Mutations in a minibinder against 3-dehydroquinate dehydratase

The target was 3-dehydroquinate dehydratase from Actinomycetota.

Target sequence: MARVRVAVLNGVNLDVLGRRSPEHYGGLTLAELESRIYAWSKELECTTRCRQTNHEGQFVEWCHDALDWADGVILNPGAWSHYSYAIRDAVELFTIPVLEVHLSNIKEREEWRRQSVVSDLATKVIFGKGPDGYREALAFLAENAKAGEAGAEAPPPEETS

Starting binder sequence: MELTEEQLQKVLDFLKENGLDYVLFSGKGLTKDEYIQFYYIIEQGESDEDWDAKEVIELVIERRQ

The predicted pose of the binder on its target:
């Protein structure tokens, strides 16, 4: 049985999450986040590749790479979500589900600053759940993006297309 | 969340076989979460021929510095 393949793309400053977390994220590190994502992938029977970069061009190239192998994408561009049309253009190429995840509750911060240039391209946007947002996104993809076809072996969907 | 002894040994063996075991003896060693992460990266590399576990682990190690 082919597993759902998920690209998990974390962007700028997510590598220093643990250094910025003592007051806001409770000490969560990128290693801890990724270990949880990989463990959840096993539980949910999907394959994930977690990647993080502080280089915008590398993020773009990883989006391009995922076009060739991913059944779904979990996207957290960090601050690039506010302004990077280069990333937006890359995300626009996906014909597979894209789930945008934010670790913090962006509604409790400057609301307008958290508006995203990629949210309207996303199948779903999840925020304010910390690392559990990634689990929710994985569960969604495991159920809806299997083998590159939404609902192939997922529960009966209520599709109105 | 924790690895079994067998799972931990799989990580250690992989690091030695790929010349990455120096990370175990550099000042900080690996954290619990890094062991867990490496285990699952390795496991996926065994089941997905497009997955280069060594390359992914090298990127994680590079980020630590």

All structures and binding outcomes here are a computer model's predictions, not measurements.

1. The first mutant changed Y to F at position 40, in helix 3 of the binder. Its predicted affinity was lower than that of the starting design, which remained the incumbent. Binder Y40 had rested against Y38, A39 and K42 on a target helix. Phenylalanine lacks only the hydroxyl, but the mutant could not be placed reliably on the target, so no contacts were available to explain the loss.

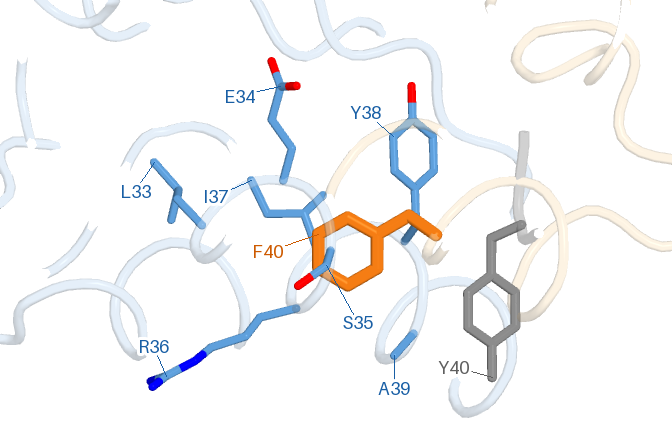
Y to F at binder position 40, overlaid on the earlier pose, with the old side chain gray, the new one orange and target residues, including S35, Y38 and A39, blue. The close-ups each come from a single predicted structure, whose polar contacts are dashed; only those that persist from model to model count as bonds in the text.

2. The next mutation was W to D at position 51, in a binder loop. Of the two designs, the incumbent was the better predicted binder. W51 had lain against target strand residues T48 and R49, whereas the mutant's placement was uncertain. A small, charged side chain may have been a poor substitute for that packing, even beside an arginine.

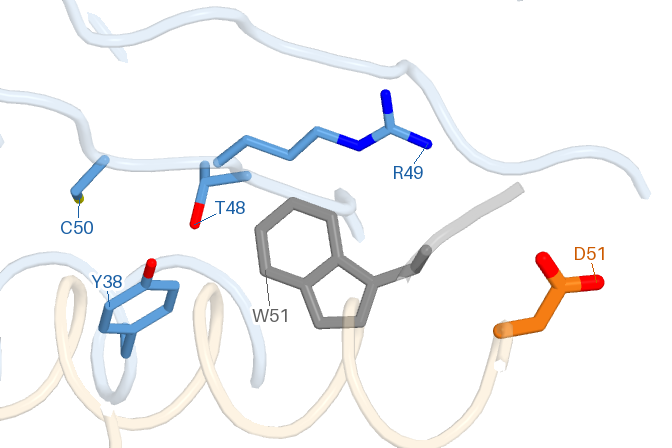
W to D at binder position 51, overlaid on the earlier pose, near target Y38, T48 and R49.

3. Changing D to A at position 33, in helix 3, made no real difference to predicted binding, and the incumbent stayed. Alanine kept the contacts with target A31 and E32. It gave up a hydrogen bond to target S35 but also removed a negative charge close to E32, so the loss and the relief may have cancelled.

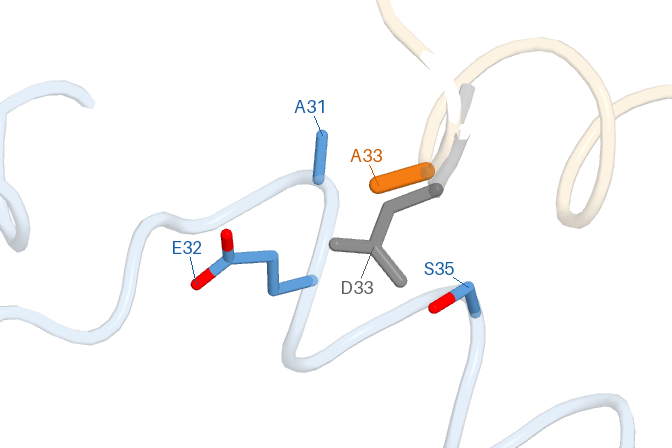
D to A at binder position 33, beside target A31, E32 and S35.

4. With L to E at position 59, in helix 4, predicted affinity was far higher, and this mutant became the incumbent. Leucine had made no lasting contact with the target, whereas glutamate formed salt bridges with target strand residues R49 and R51. Pairing an acid with these neighboring arginines probably accounted for the gain. Elsewhere, binder Q44 shifted its packing from target Y38 to T48, and binder W51 reached target W69.

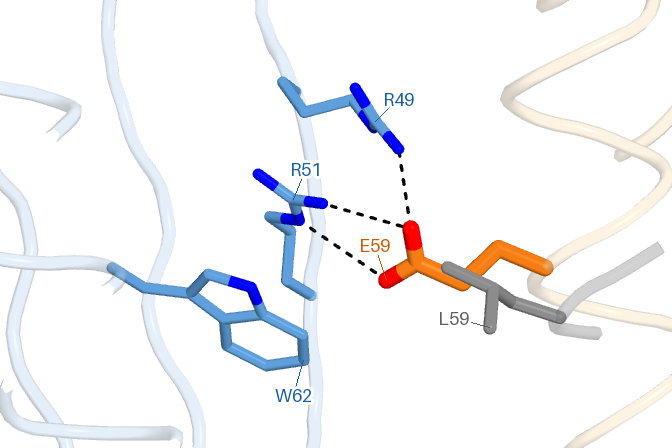
L to E at binder position 59, with target R49, R51 and W62.

5. This mutant combined D to A at position 33 with S to D at position 47, both in helix 3. It was a better predicted binder than the incumbent, and both mutations were carried forward. A33 still touched target A31 and E32, without the like-charge pairing. Binder S47 had only grazed target R3, while D47 formed a salt bridge with target K42. Binder D48 also gained contact with target R3, and binder E43 lost its packing against K42. Since the alanine had been neutral alone, D47 was the likelier contributor, although it was never tested separately.

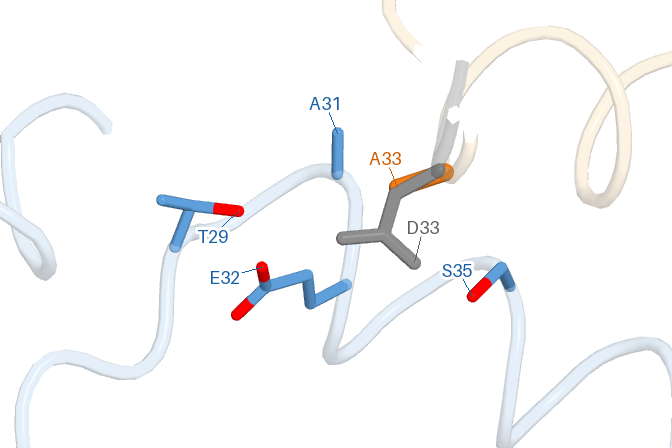
D to A at binder position 33, with target T29, A31, E32 and S35.

6. Replacing V with I at position 56, in helix 4, left modelled binding about the same, and valine was retained. Both side chains leaned on target R49, and binder Q44 regained contact with target Y38. The extra carbon found no new partner, which may be why it added nothing.

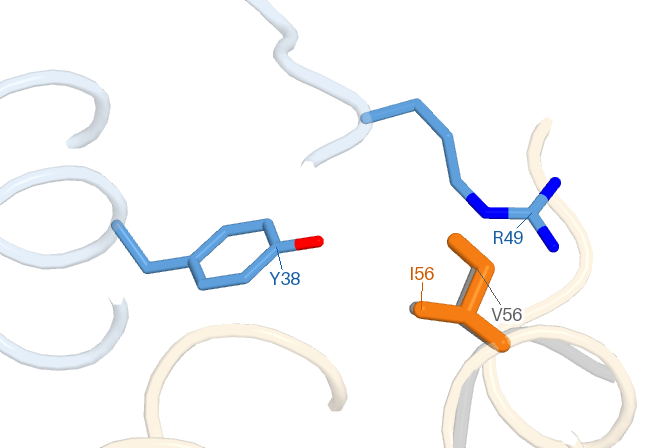
V to I at binder position 56, near target Y38 and R49.

7. Two mutations came together here: Y to L at position 40, in helix 3, and W to V at position 51, in the loop. Predicted affinity was similar to the incumbent's, and neither was kept. L40 held on to target Y38 and A39 but not K42, while V51 lost target R49 and only brushed T47. Among other shifts, binder M1 left target A39, and binder D50 and R63 gained packing against target R5 and Q52, respectively. Neither aromatic ring appeared indispensable in this background, so the earlier phenylalanine result could not simply be read as a need for the hydroxyl.

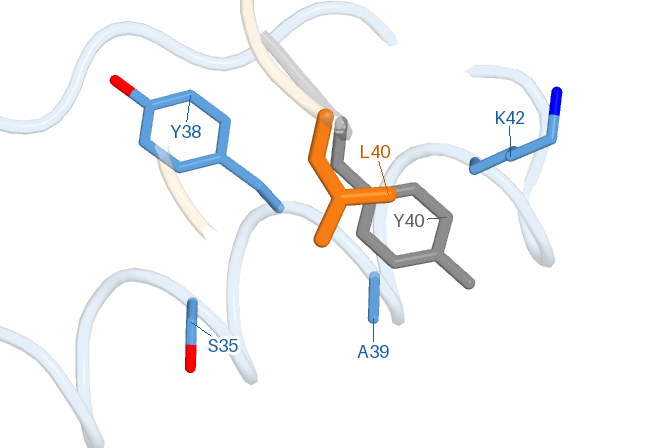
Y to L at binder position 40, with target S35, Y38, A39 and K42.

8. The next mutant carried I to L at position 41, in helix 3. Neither it nor the incumbent was clearly the better predicted binder, so isoleucine stayed. Both isomers sat against target Y38, suggesting that this ring accepted either hydrophobic shape. Changes farther away, including loss of the salt bridge between binder D50 and target R5, had no evident net effect.

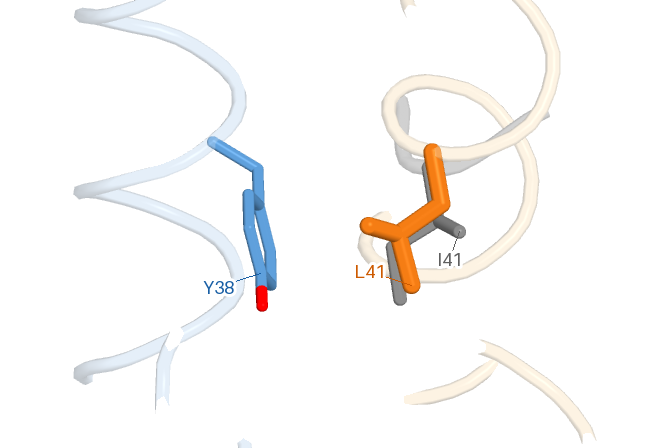
I to L at binder position 41, beside target Y38.

9. Changing Q to N at position 44, in helix 3, gave a far worse predicted binder, and the incumbent stood. Glutamine had packed against target T47 and T48 and hydrogen-bonded to the T48 backbone. Asparagine, one methylene shorter, kept the hydrogen bond but lost the packing. A new salt bridge from binder D47 to target R3 did not make up the difference. Glutamine's length probably let it reach the backbone while also fitting closely against the strand.

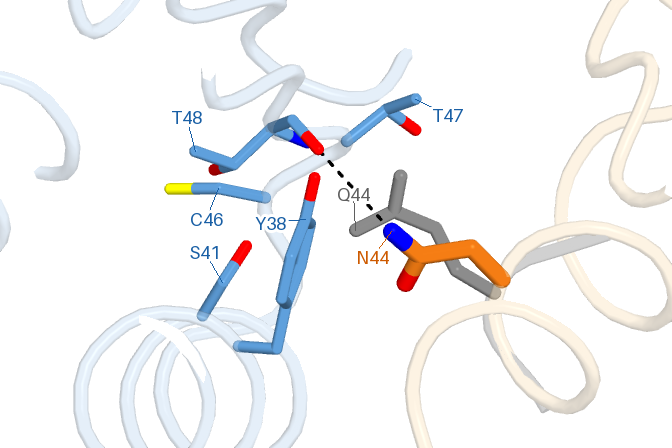
Q to N at binder position 44, with target Y38, T47 and T48.

10. For I to V at position 36, in helix 3, computed affinity was similar, and the incumbent was unchanged. The smaller side chain still met target S35, and no other contacts shifted. Isoleucine's additional carbon seemed to contribute little there.

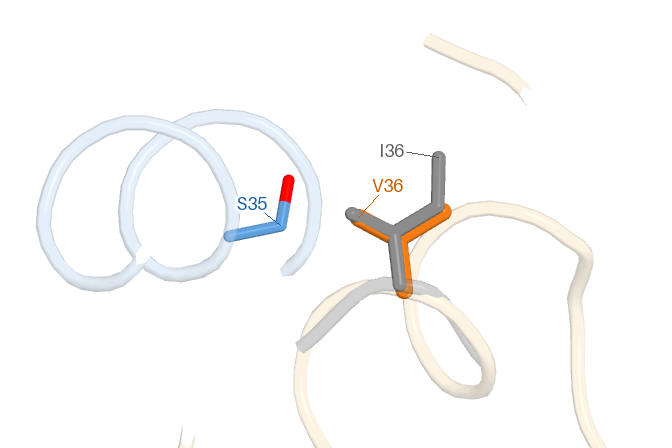
I to V at binder position 36, beside target S35.

11. The next mutation was V to D at position 56, in helix 4. The prediction favored neither design, and the mutation was set aside. Aspartate stayed against target R49 and formed salt bridges with R49 and R51, as binder E55 now did too. However, binder E59 lost its bridges to those same arginines, and binder D50 lost its bridge to target R5. The added acid apparently redistributed the charge pairing without strengthening it.

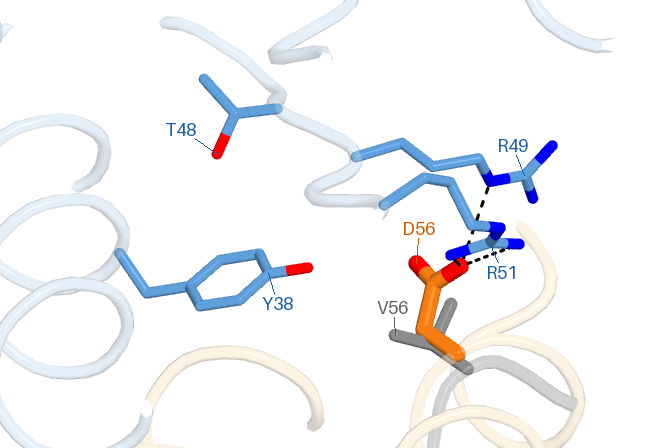
V to D at binder position 56, with target Y38, T48, R49 and R51.

12. Changing E to F at position 59, in helix 4, weakened predicted binding, so glutamate remained. Phenylalanine settled against target R51 and W62 but could not form the salt bridges to R49 and R51. The bridge from binder D50 to target R5 also disappeared. Together with the original leucine, this suggested that negative charge served the position better than hydrophobic bulk.

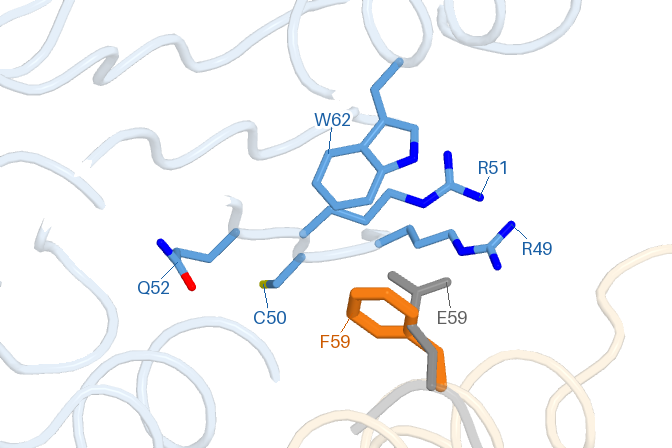
E to F at binder position 59, near target R49, R51 and W62.

13. This mutant paired A to L at position 33 with I to Q at position 36, both in helix 3. Its predicted affinity was lower, and both mutations were dropped. L33 touched target A31 and E32 as alanine had, but Q36 made only glancing contact with target S35. Binder Q37 also lost S35, binder M1 lost target A39, and binder Q44 lost its hydrogen bond to the target T48 backbone. The helix may have been seated less well, though neither mutation could be blamed individually.

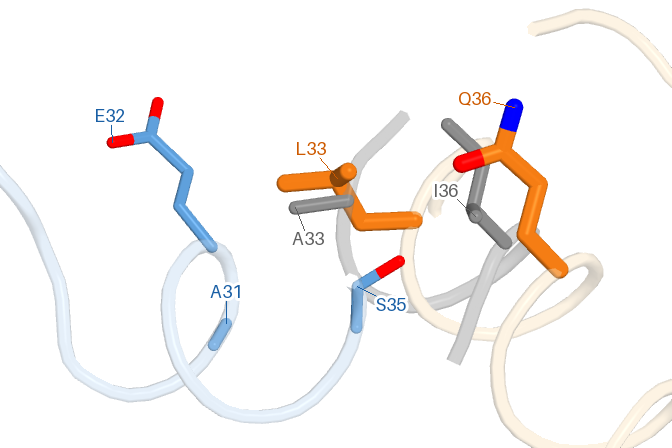
A to L at binder position 33 and I to Q at position 36, with target A31, E32 and S35.

14. The loop mutation W to Y at position 51 came next. Neither design stood out as the better predicted binder, and tryptophan stayed. In the incumbent it contacted target T47 and R49, whereas tyrosine lay against T47 and T48 and hydrogen-bonded to the T48 backbone. Binder E55 also formed a salt bridge with target R49. One way of covering the strand seemed about as good as the other.

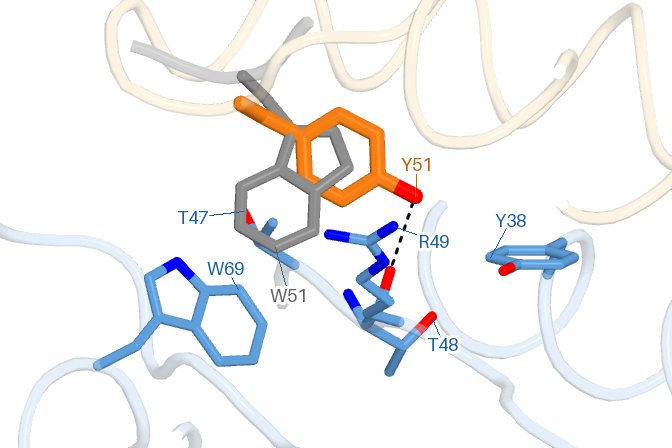
W to Y at binder position 51, near target T47, T48, R49 and W69.

15. Reversing a charge, R to E at position 63 in helix 4, brought no clear change in expected binding, and the incumbent was kept. Arginine had touched target L30 and formed a salt bridge with target E34, while glutamate paired with target R49 instead. With partners of both signs within reach, this position could plausibly use either charge. Binder Q44 also lost its packing and hydrogen bond to target T48, and the contacts did not explain why that carried no apparent cost.

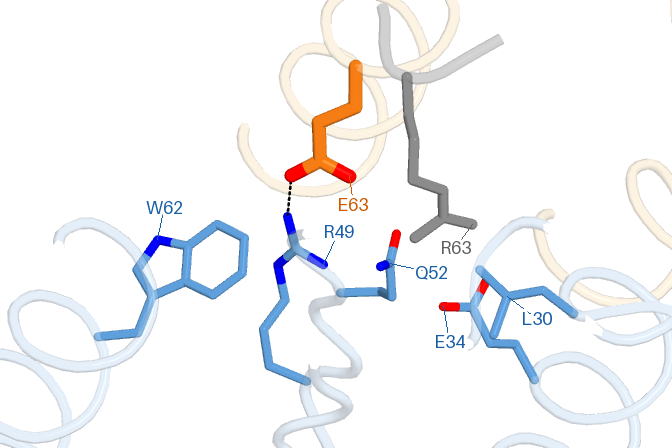
R to E at binder position 63, with target L30, E34 and R49.

16. With A to V at position 33, in helix 3, predicted affinity was similar, and alanine was retained. Valine met the same target residues, A31 and E32, so its extra bulk appeared to offer little. Changes elsewhere were mixed: binder I36 lost contact with target S35, for example, while binder E55 gained a salt bridge with target R49.

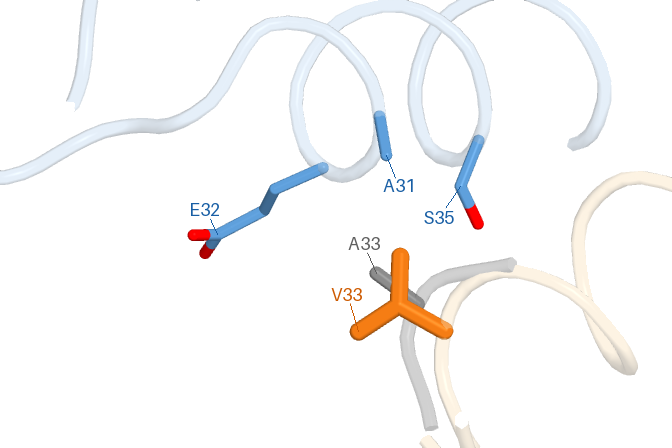
A to V at binder position 33, beside target A31, E32 and S35.

The best design overall was mutant 5, which carried D to A at position 33, S to D at position 47 and L to E at position 59. It was predicted to bind far better than the start, and its interface was modelled with confidence.

Final binder sequence: MELTEEQLQKVLDFLKENGLDYVLFSGKGLTKAEYIQFYYIIEQGEDDEDWDAKEVIEEVIERRQ

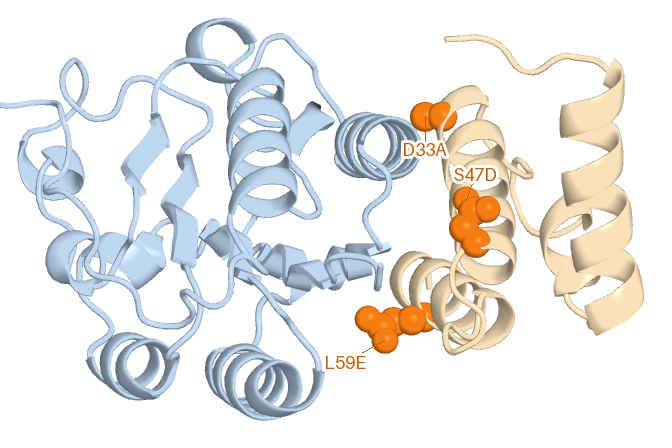
The whole final complex, with the target pale blue, the binder pale orange and the side chains that differ from the start as orange spheres.

Against this target, the predictions favored acids facing its basic side chains. The clearest case was glutamate at binder position 59, paired with target R49 and R51, although another acid at position 56 added nothing. Aspartate at position 47 probably helped by joining binder E43 at target K42, while binder D48 and D50, which were never varied, paired with target R5. The predictions also strongly favored glutamine over asparagine at position 44, against target T47 and T48.

Along the target helix, the preferred design placed binder Y40 and I41 against target Y38, with binder Q37 hydrogen-bonding to target E34. Isoleucine or valine suited binder position 36, and isoleucine or leucine suited position 41. Position 33 accepted small side chains, position 63 either charge, and position 51 tryptophan or tyrosine, or even valine when paired with leucine at 40. The changes to avoid, by these predictions, were shortening Q44 to asparagine, a hydrophobic residue at 59, aspartate at 51, phenylalanine at 40, and leucine at 33 combined with glutamine at 36.